Designing a nanobody against a DUF2442 protein

The nanobody covers a stretch of beta strand and the neighbouring helices on its target, a DUF2442 domain-containing protein from Parachlamydiaceae bacterium. This surface mixes hydrophobic side chains with charged ones.

Target sequence: MSSFRHRPLAKKVEFNEECMSVEFLDGRKIIVPLVYFPRLFQANERERADYVISGGGVGLHWESLDEDISVENLLLGFMDTDGHFSQSA

Starting nanobody: DVQLVESGGGLVNPGGSLRLSCAASGRTVSDLLNGWFRQAPGKEREFVVAIKGMIIIEDAVSLEGRFTISRDNAKNTVYLQINSLRPEDTAVYYCASADGGGLLYADDADYWDYWGQGTLVTVSS

This is the structural model for those sequences.
Amino acid sequence: MSSFRHRPLAKKVEFNEECMSVEFLDGRKIIVPLVYFPRLFQANERERADYVISGGGVGLHWESLDEDISVENLLLGFMDTDGHFSQSA
Amino acid sequence: DVQLVESGGGLVNPGGSLRLSCAASGRTVSDLLNGWFRQAPGKEREFVVAIKGMIIIEDAVSLEGRFTISRDNAKNTVYLQINSLRPEDTAVYYCASADGGGLLYADDADYWDYWGQGTLVTVSS
Repeated sequence: MSSFRHRPLAKKVEFNEECMSVEFLDGRKIIVPLVYFPRLFQANERERADYVISGGGVGLHWESLDEDISVENLLLGFMDTDGHFSQSA
Repeated sequence: DVQLVESGGGLVNPGGSLRLSCAASGRTVSDLLNGWFRQAPGKEREFVVAIKGMIIIEDAVSLEGRFTISRDNAKNTVYLQINSLRPEDTAVYYCASADGGGLLYADDADYWDYWGQGTLVTVSS
């Protein structure tokens, strides 16, 4: 049976040594390796923490890194057939 | 054309640990969405966790960090490590795979193409 889901809205972003975790308002958590986001992977802890949740949760923005991540695209798994993440989808 | 065979279920004491295995054939697990569901007696089948590539989505509230999905591409096998087992974890655990799609609807069983037959985990009360 299909369940109805609210659109994915980010509530909180956390980091550890290797991964970024995004918790959603609906109680799910997505865990993403930082190596998939080279600018975030190479950033220091201050730069990683310096983000803004935009559009009420639809996006994440790092001004100092010029990085934007669509929350919906993370869940859709926009790795193309070559294994690259699409940041602009 | 994908076959999934679960193993590793059994009877365990509360607080114990168990690793479930899902051996896949027909397709490479790295090309698929892989995940685990469970169905407790008298309940509907519920989403536990899924992995696509190196990205994991989980039901964070109910799992409380006790469940870890992993993959061994060389063995074409997906694992579910379950720690700090509780009686409410008693269920038939199903591995599943999907061709295509993303993690957005991973919690919806209707979006999964291939299913194992399930392995029973019983946590004594």

All structures and binding effects here are computed, not measured, and may be mistaken. Numbering runs sequentially along each chain, without an antibody scheme. At the start, the binder's CDR2 loop pairs with the target strand at K29 and I31, while CDR3 meets target L75 and L76. Each design is built on and compared with the template, the best design so far.

The first design is L104E/D110T. Binder L104 lies against target P8, L75 and L76, with backbone hydrogen bonds to R28 and L75, while binder D110 has no lasting contact. Is predicted binding better or worse? Neither; it looks about equal. E104 keeps P8, L75 and the R28 bond, but loses L76 and the L75 bond. Its methylene groups may partly stand in for leucine.

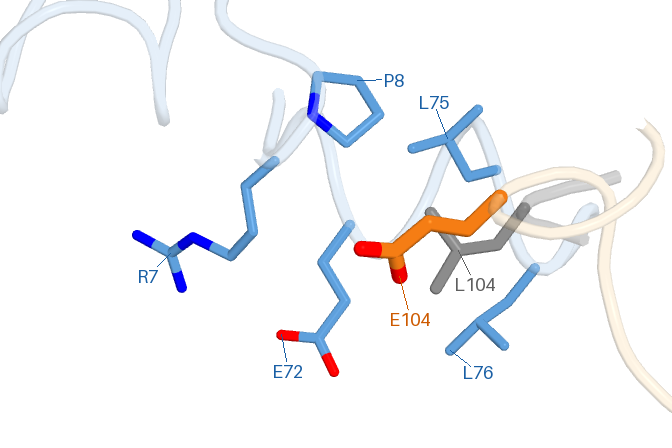
L104E, with the old side chain in gray, the new one in orange and target residues, including P8, L75 and L76, in blue. Dashes in these pictures mark polar contacts in a single prediction; the text follows the consensus of the predictions, so the two can differ.

In L103I/D110Y, the replaced leucine touches target L75 and shares a backbone hydrogen bond with it. Is this design predicted to bind more tightly than the template? No, less tightly. It has no reliable modelled placement. Branching near the backbone may disturb the loop, though D110Y could also contribute.

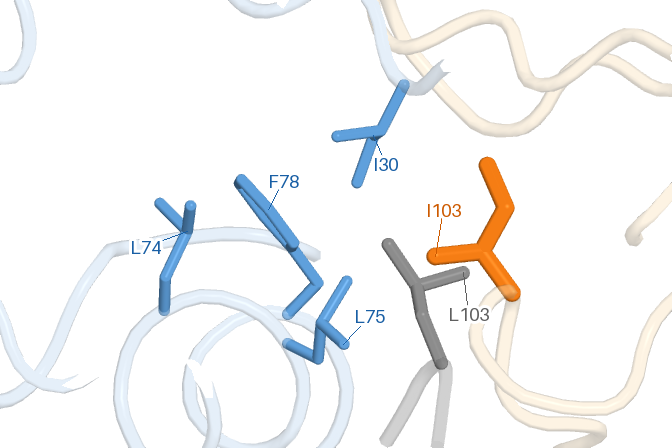
L103I beside target I30, L74, L75 and F78.

G101V/L104K changes a glycine with no lasting contact and the leucine against target P8, L75 and L76. Is predicted binding better, or not? It is worse. K104 keeps the backbone bonds and gains a salt bridge to target E72, but leaves P8. The bridge may not repay the altered packing, or valine may restrict the loop.

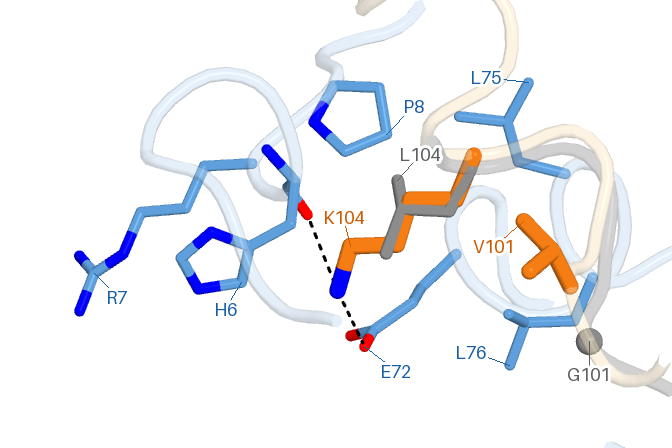
G101V/L104K with target P8, E72, L75 and L76.

I55R/L103Y replaces the isoleucine among target I30, V32, Y36 and F85, and the leucine on target L75. Does it tend to improve or spoil predicted binding? It spoils it badly, and no dependable arrangement emerges. A charge in that hydrophobic cluster is a plausible cause, but the edits are not separated.

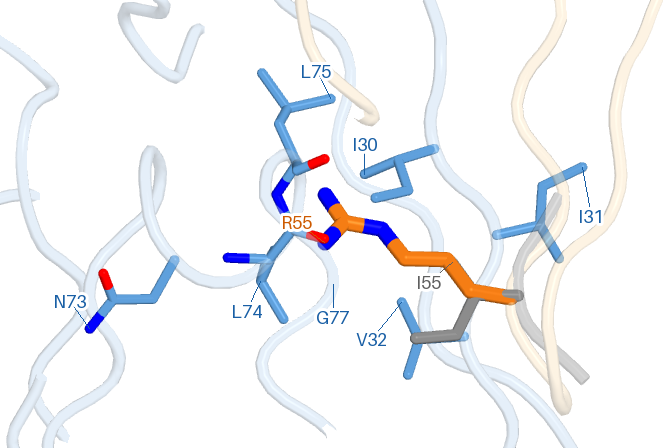
I55R laid onto the template's pose, near target I30, V32, L74 and L75.

I57L/D110G changes the isoleucine resting on target R28 and L75, along with the aspartate that lacks a steady partner. Would you expect it to destabilise the complex? No, the complex is predicted to be greatly stabilised, and both edits enter the template. L57 touches target I30 and L75. Binder E58 gains target I31, and binder L104 gains target E72 while losing its bond to R28. Leucine's shape may fit better between strand and helix, although glycine could help by changing how CDR3 bends.

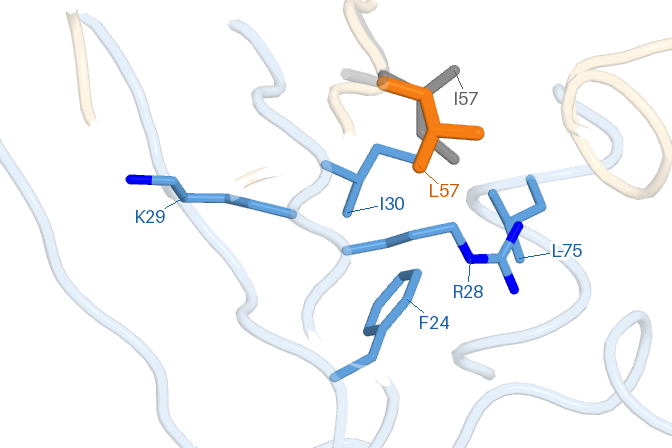
I57L among target F24, R28, I30 and L75.

Binder I56 leans on target I31 and pairs with its backbone. Is the I56W design a stronger binder? No, it is predicted to be far weaker. Tryptophan keeps those interactions, while binder M54 loses target Y36 and binder L57 gains target R28. The large ring may shift CDR2, but the contacts do not explain so large a drop.

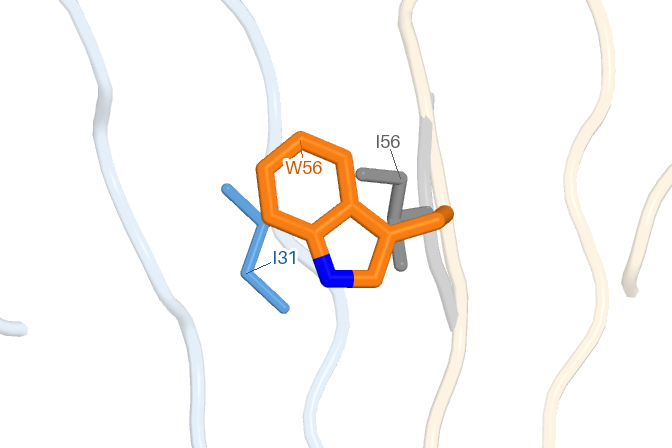
I56W next to target I31.

L103F puts a ring in place of the leucine that touches and bonds to target L75. Does it leave predicted binding better or worse? Worse. F103 preserves those contacts, but binder L57, L104 and D107 lose their contacts with target L75, E72 and R28, respectively. The extra bulk probably displaces neighbouring parts of the interface.

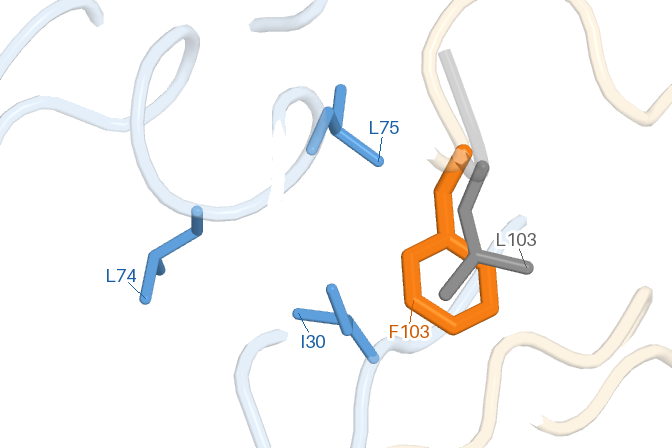
L103F with target I30, L74 and L75.

Binder G102 only grazes target L75 and L76. Is the G102S design predicted to bind more tightly? Yes, more tightly, and it becomes the template. Serine settles against L76, although binder M54 loses target Y36. A small side chain may fill spare room or steady a flexible loop.

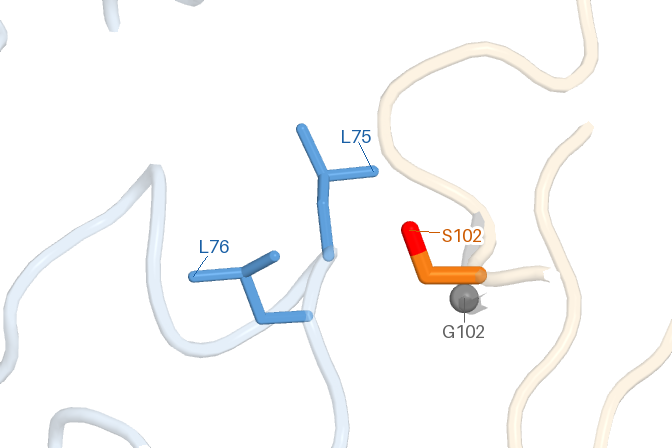
G102S beside target L75 and L76.

Binder E58 pairs with the backbone of target K29 and touches I31. Is predicted binding better after E58S, or not? It is about unchanged, so the template stays. Serine keeps the backbone bond, but neither it nor binder I56 now packs against I31. This suggests that the glutamate side chain offers little net benefit.

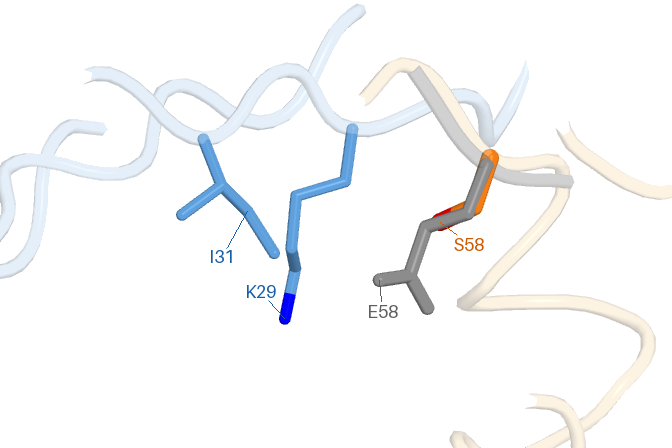
E58S beside target K29 and I31.

A98T/D107H changes an alanine with no lasting contact and an aspartate that forms a salt bridge with target R28. Does it improve or spoil modelled binding? It seems to do neither. H107 hydrogen-bonds to R28 and touches target H6, which may make up for the lost bridge. Neither edit is kept.

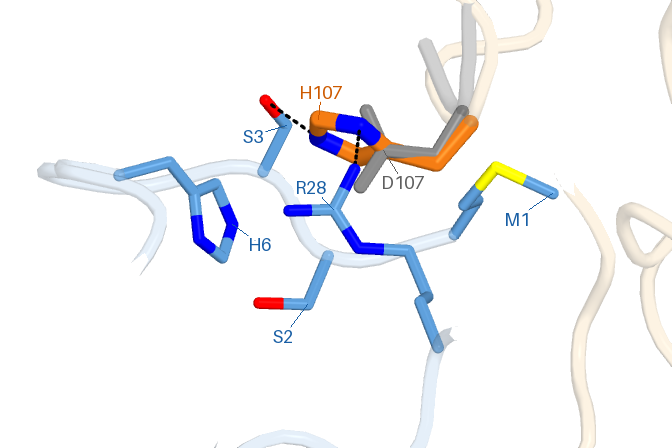
D107H near target H6 and R28.

L57V/Y105R replaces the leucine on target I30 and L75 and the tyrosine on target R5. Would you expect it to destabilise the complex? Yes, the predicted complex is less stable. V57 touches target R28 and I30 but misses L75, and R105 finds no steady partner. Valine may be too short, or arginine may be repelled by R5.

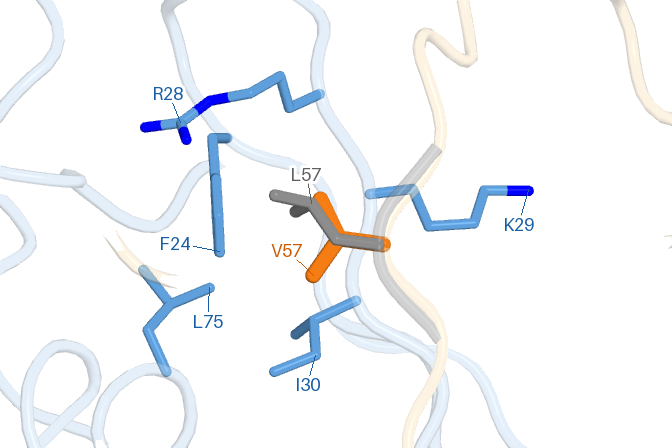
L57V among target R28, I30 and L75.

Y105M changes only the tyrosine lying against target R5. Is this design a stronger binder? No, it is predicted to bind about as well, and the template keeps tyrosine. Methionine also lies against R5, so this contact does not seem to need a ring.

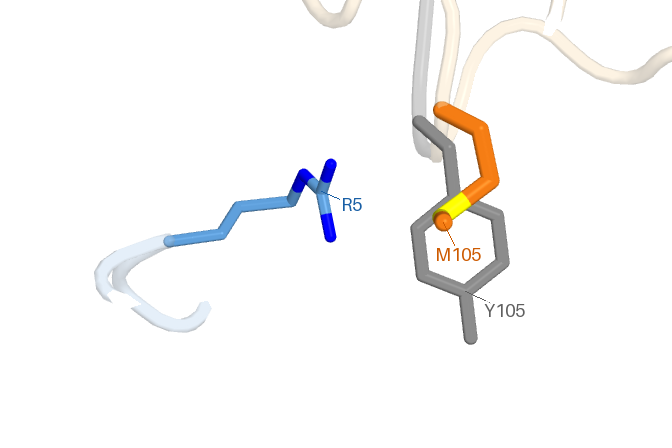
Y105M next to target R5.

Binder L104 now touches target P8, E72, L75 and L76, with backbone hydrogen bonds to R5 and L75. Does L104N leave predicted binding better or worse? Far worse. Asparagine retains only the interactions with L75 and L76, and binder S102 loses target L76. A short polar side chain probably covers this patch poorly.

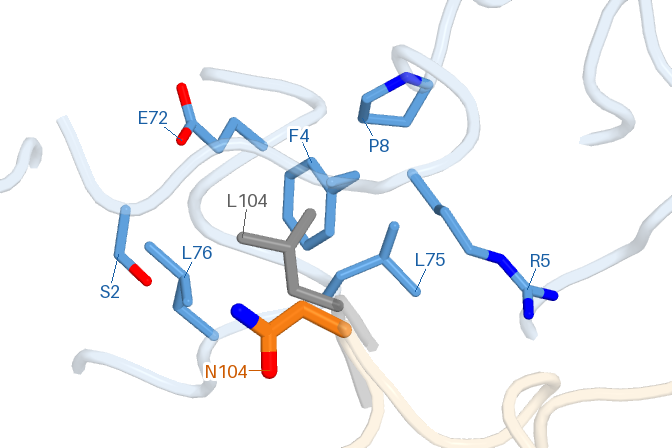
L104N with target R5, P8, E72, L75 and L76.

L57P replaces the leucine that spans target I30 and L75. Is it predicted to bind more tightly? No, far less tightly, and its position on the target is uncertain. Proline restricts the backbone and lacks an amide hydrogen, so it may distort the segment that pairs with the target strand.

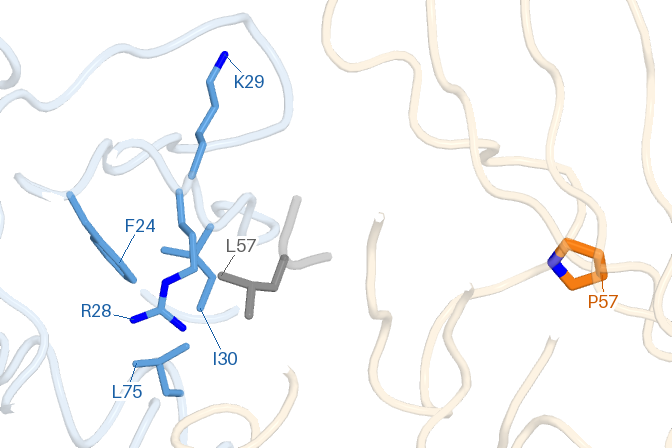
L57P laid onto the template's pose, near target R28, I30 and L75.

L104H exchanges the leucine on target P8, E72, L75 and L76 for a polar ring. Is computed binding better, or not? It is worse. Histidine adds a hydrogen bond to E72 but loses P8 and the bond to target R5. As with lysine, the new polar contact apparently does not replace leucine's fit.

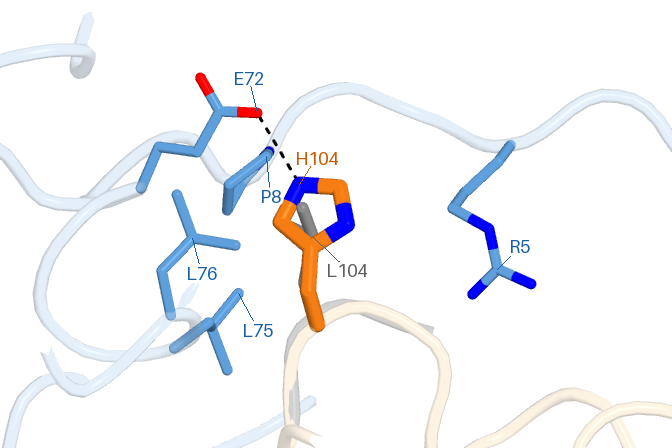
L104H with target P8, E72, L75 and L76.

L57F/E58D changes the leucine on target I30 and L75 and the glutamate at target K29 and I31. Does it tend to improve or spoil predicted binding? It spoils it severely. F57 keeps leucine's partners and adds target F24, R28 and K29, while D58 keeps the backbone bond but loses I31. Serine loses I31 without apparent cost, so crowding by the ring is plausible, as is aspartate's poor suitability for strands.

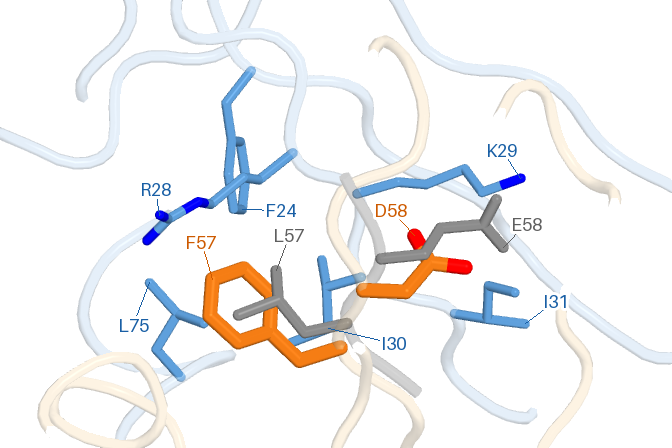
L57F/E58D among target F24, K29, I30, I31 and L75.

L104V shortens the side chain lying on target P8, E72, L75 and L76. Would you expect it to destabilise the complex? Yes, the modelled complex is destabilised. Valine touches only L75 and L76 and loses the backbone bonds, while binder S102 leaves target L76. Hydrophobicity alone seems insufficient without the reach of leucine.

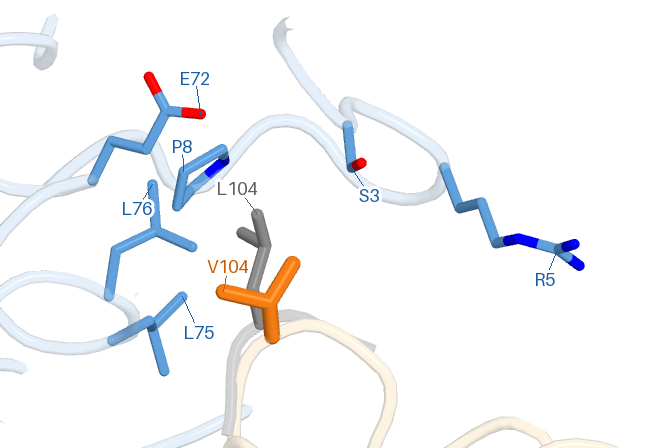
L104V with target R5, P8, L75 and L76.

L103V shortens the leucine that touches target L75 and bonds to its backbone. Is this design a stronger binder? No, it is predicted to be much weaker. Valine still touches L75, but the bond disappears, binder L57 loses target L75, and binder L104 loses target E72. As suspected for isoleucine, branching near the backbone may misalign the loop.

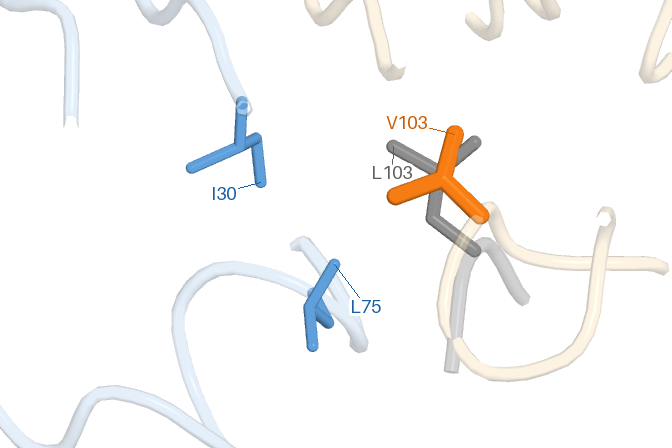
L103V beside target I30 and L75.

E58Y replaces the glutamate that pairs with target K29 and touches I31. Does it leave predicted binding better or worse? Better, and the edit joins the template. Tyrosine keeps those contacts, and its ring may cover I31 more fully. Binder V61 gains target E23 and K29, and binder E64 also reaches K29. Meanwhile, binder I56 stops packing against target I31, and binder A60 loses target G27 and K29, so the benefit may partly reflect a wider rearrangement.

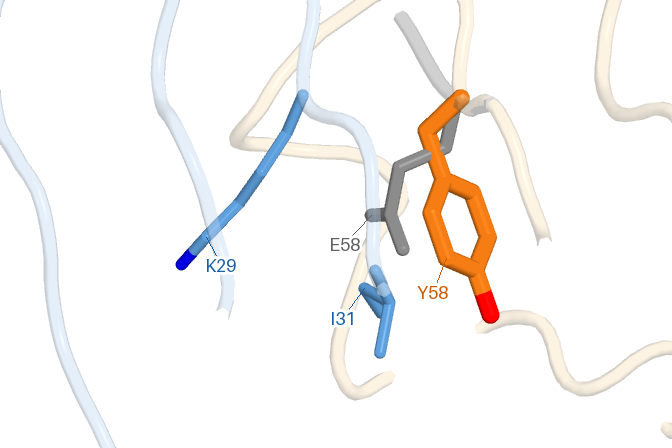
E58Y beside target K29 and I31.

The best design overall carries I57L/E58Y/G102S/D110G and is predicted to bind far better than the start, with a confidently modelled interface.

Final nanobody: DVQLVESGGGLVNPGGSLRLSCAASGRTVSDLLNGWFRQAPGKEREFVVAIKGMIILYDAVSLEGRFTISRDNAKNTVYLQINSLRPEDTAVYYCASADGGSLLYADDAGYWDYWGQGTLVTVSS

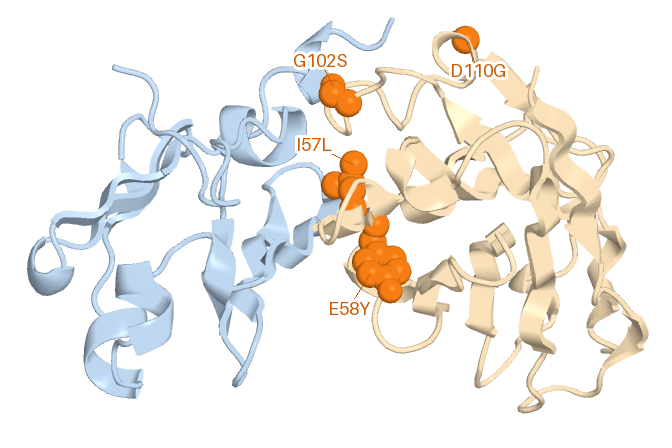
The whole final complex, with the target pale blue, the binder pale orange and the side chains that differ from the start as orange spheres.

The predictions favor a binder that pairs its backbone with target K29, I31 and L75 and surrounds those bonds with closely fitting hydrophobic side chains. In CDR2, they favor leucine at 57, spanning target I30 and L75, though its gain is never separated from D110G. Tyrosine does best among the residues tried at 58. Isoleucine is preferred to tryptophan at 56, and I55 is probably worth keeping in its hydrophobic cluster.

In CDR3, the predictions favor serine at 102 against target L76, and leucines at 103 and 104 around target L75. Reach toward target P8 may matter at 104: glutamate, tried alongside D110T, is the only replacement that keeps that contact and the only one tolerated. Binder positions 105 and 107 look more permissive, accepting methionine and histidine, respectively. The predictions discourage proline at 57, rings or beta-branched residues at 103, short side chains at 104, and giving up leucine's fit there for a polar bond to target E72.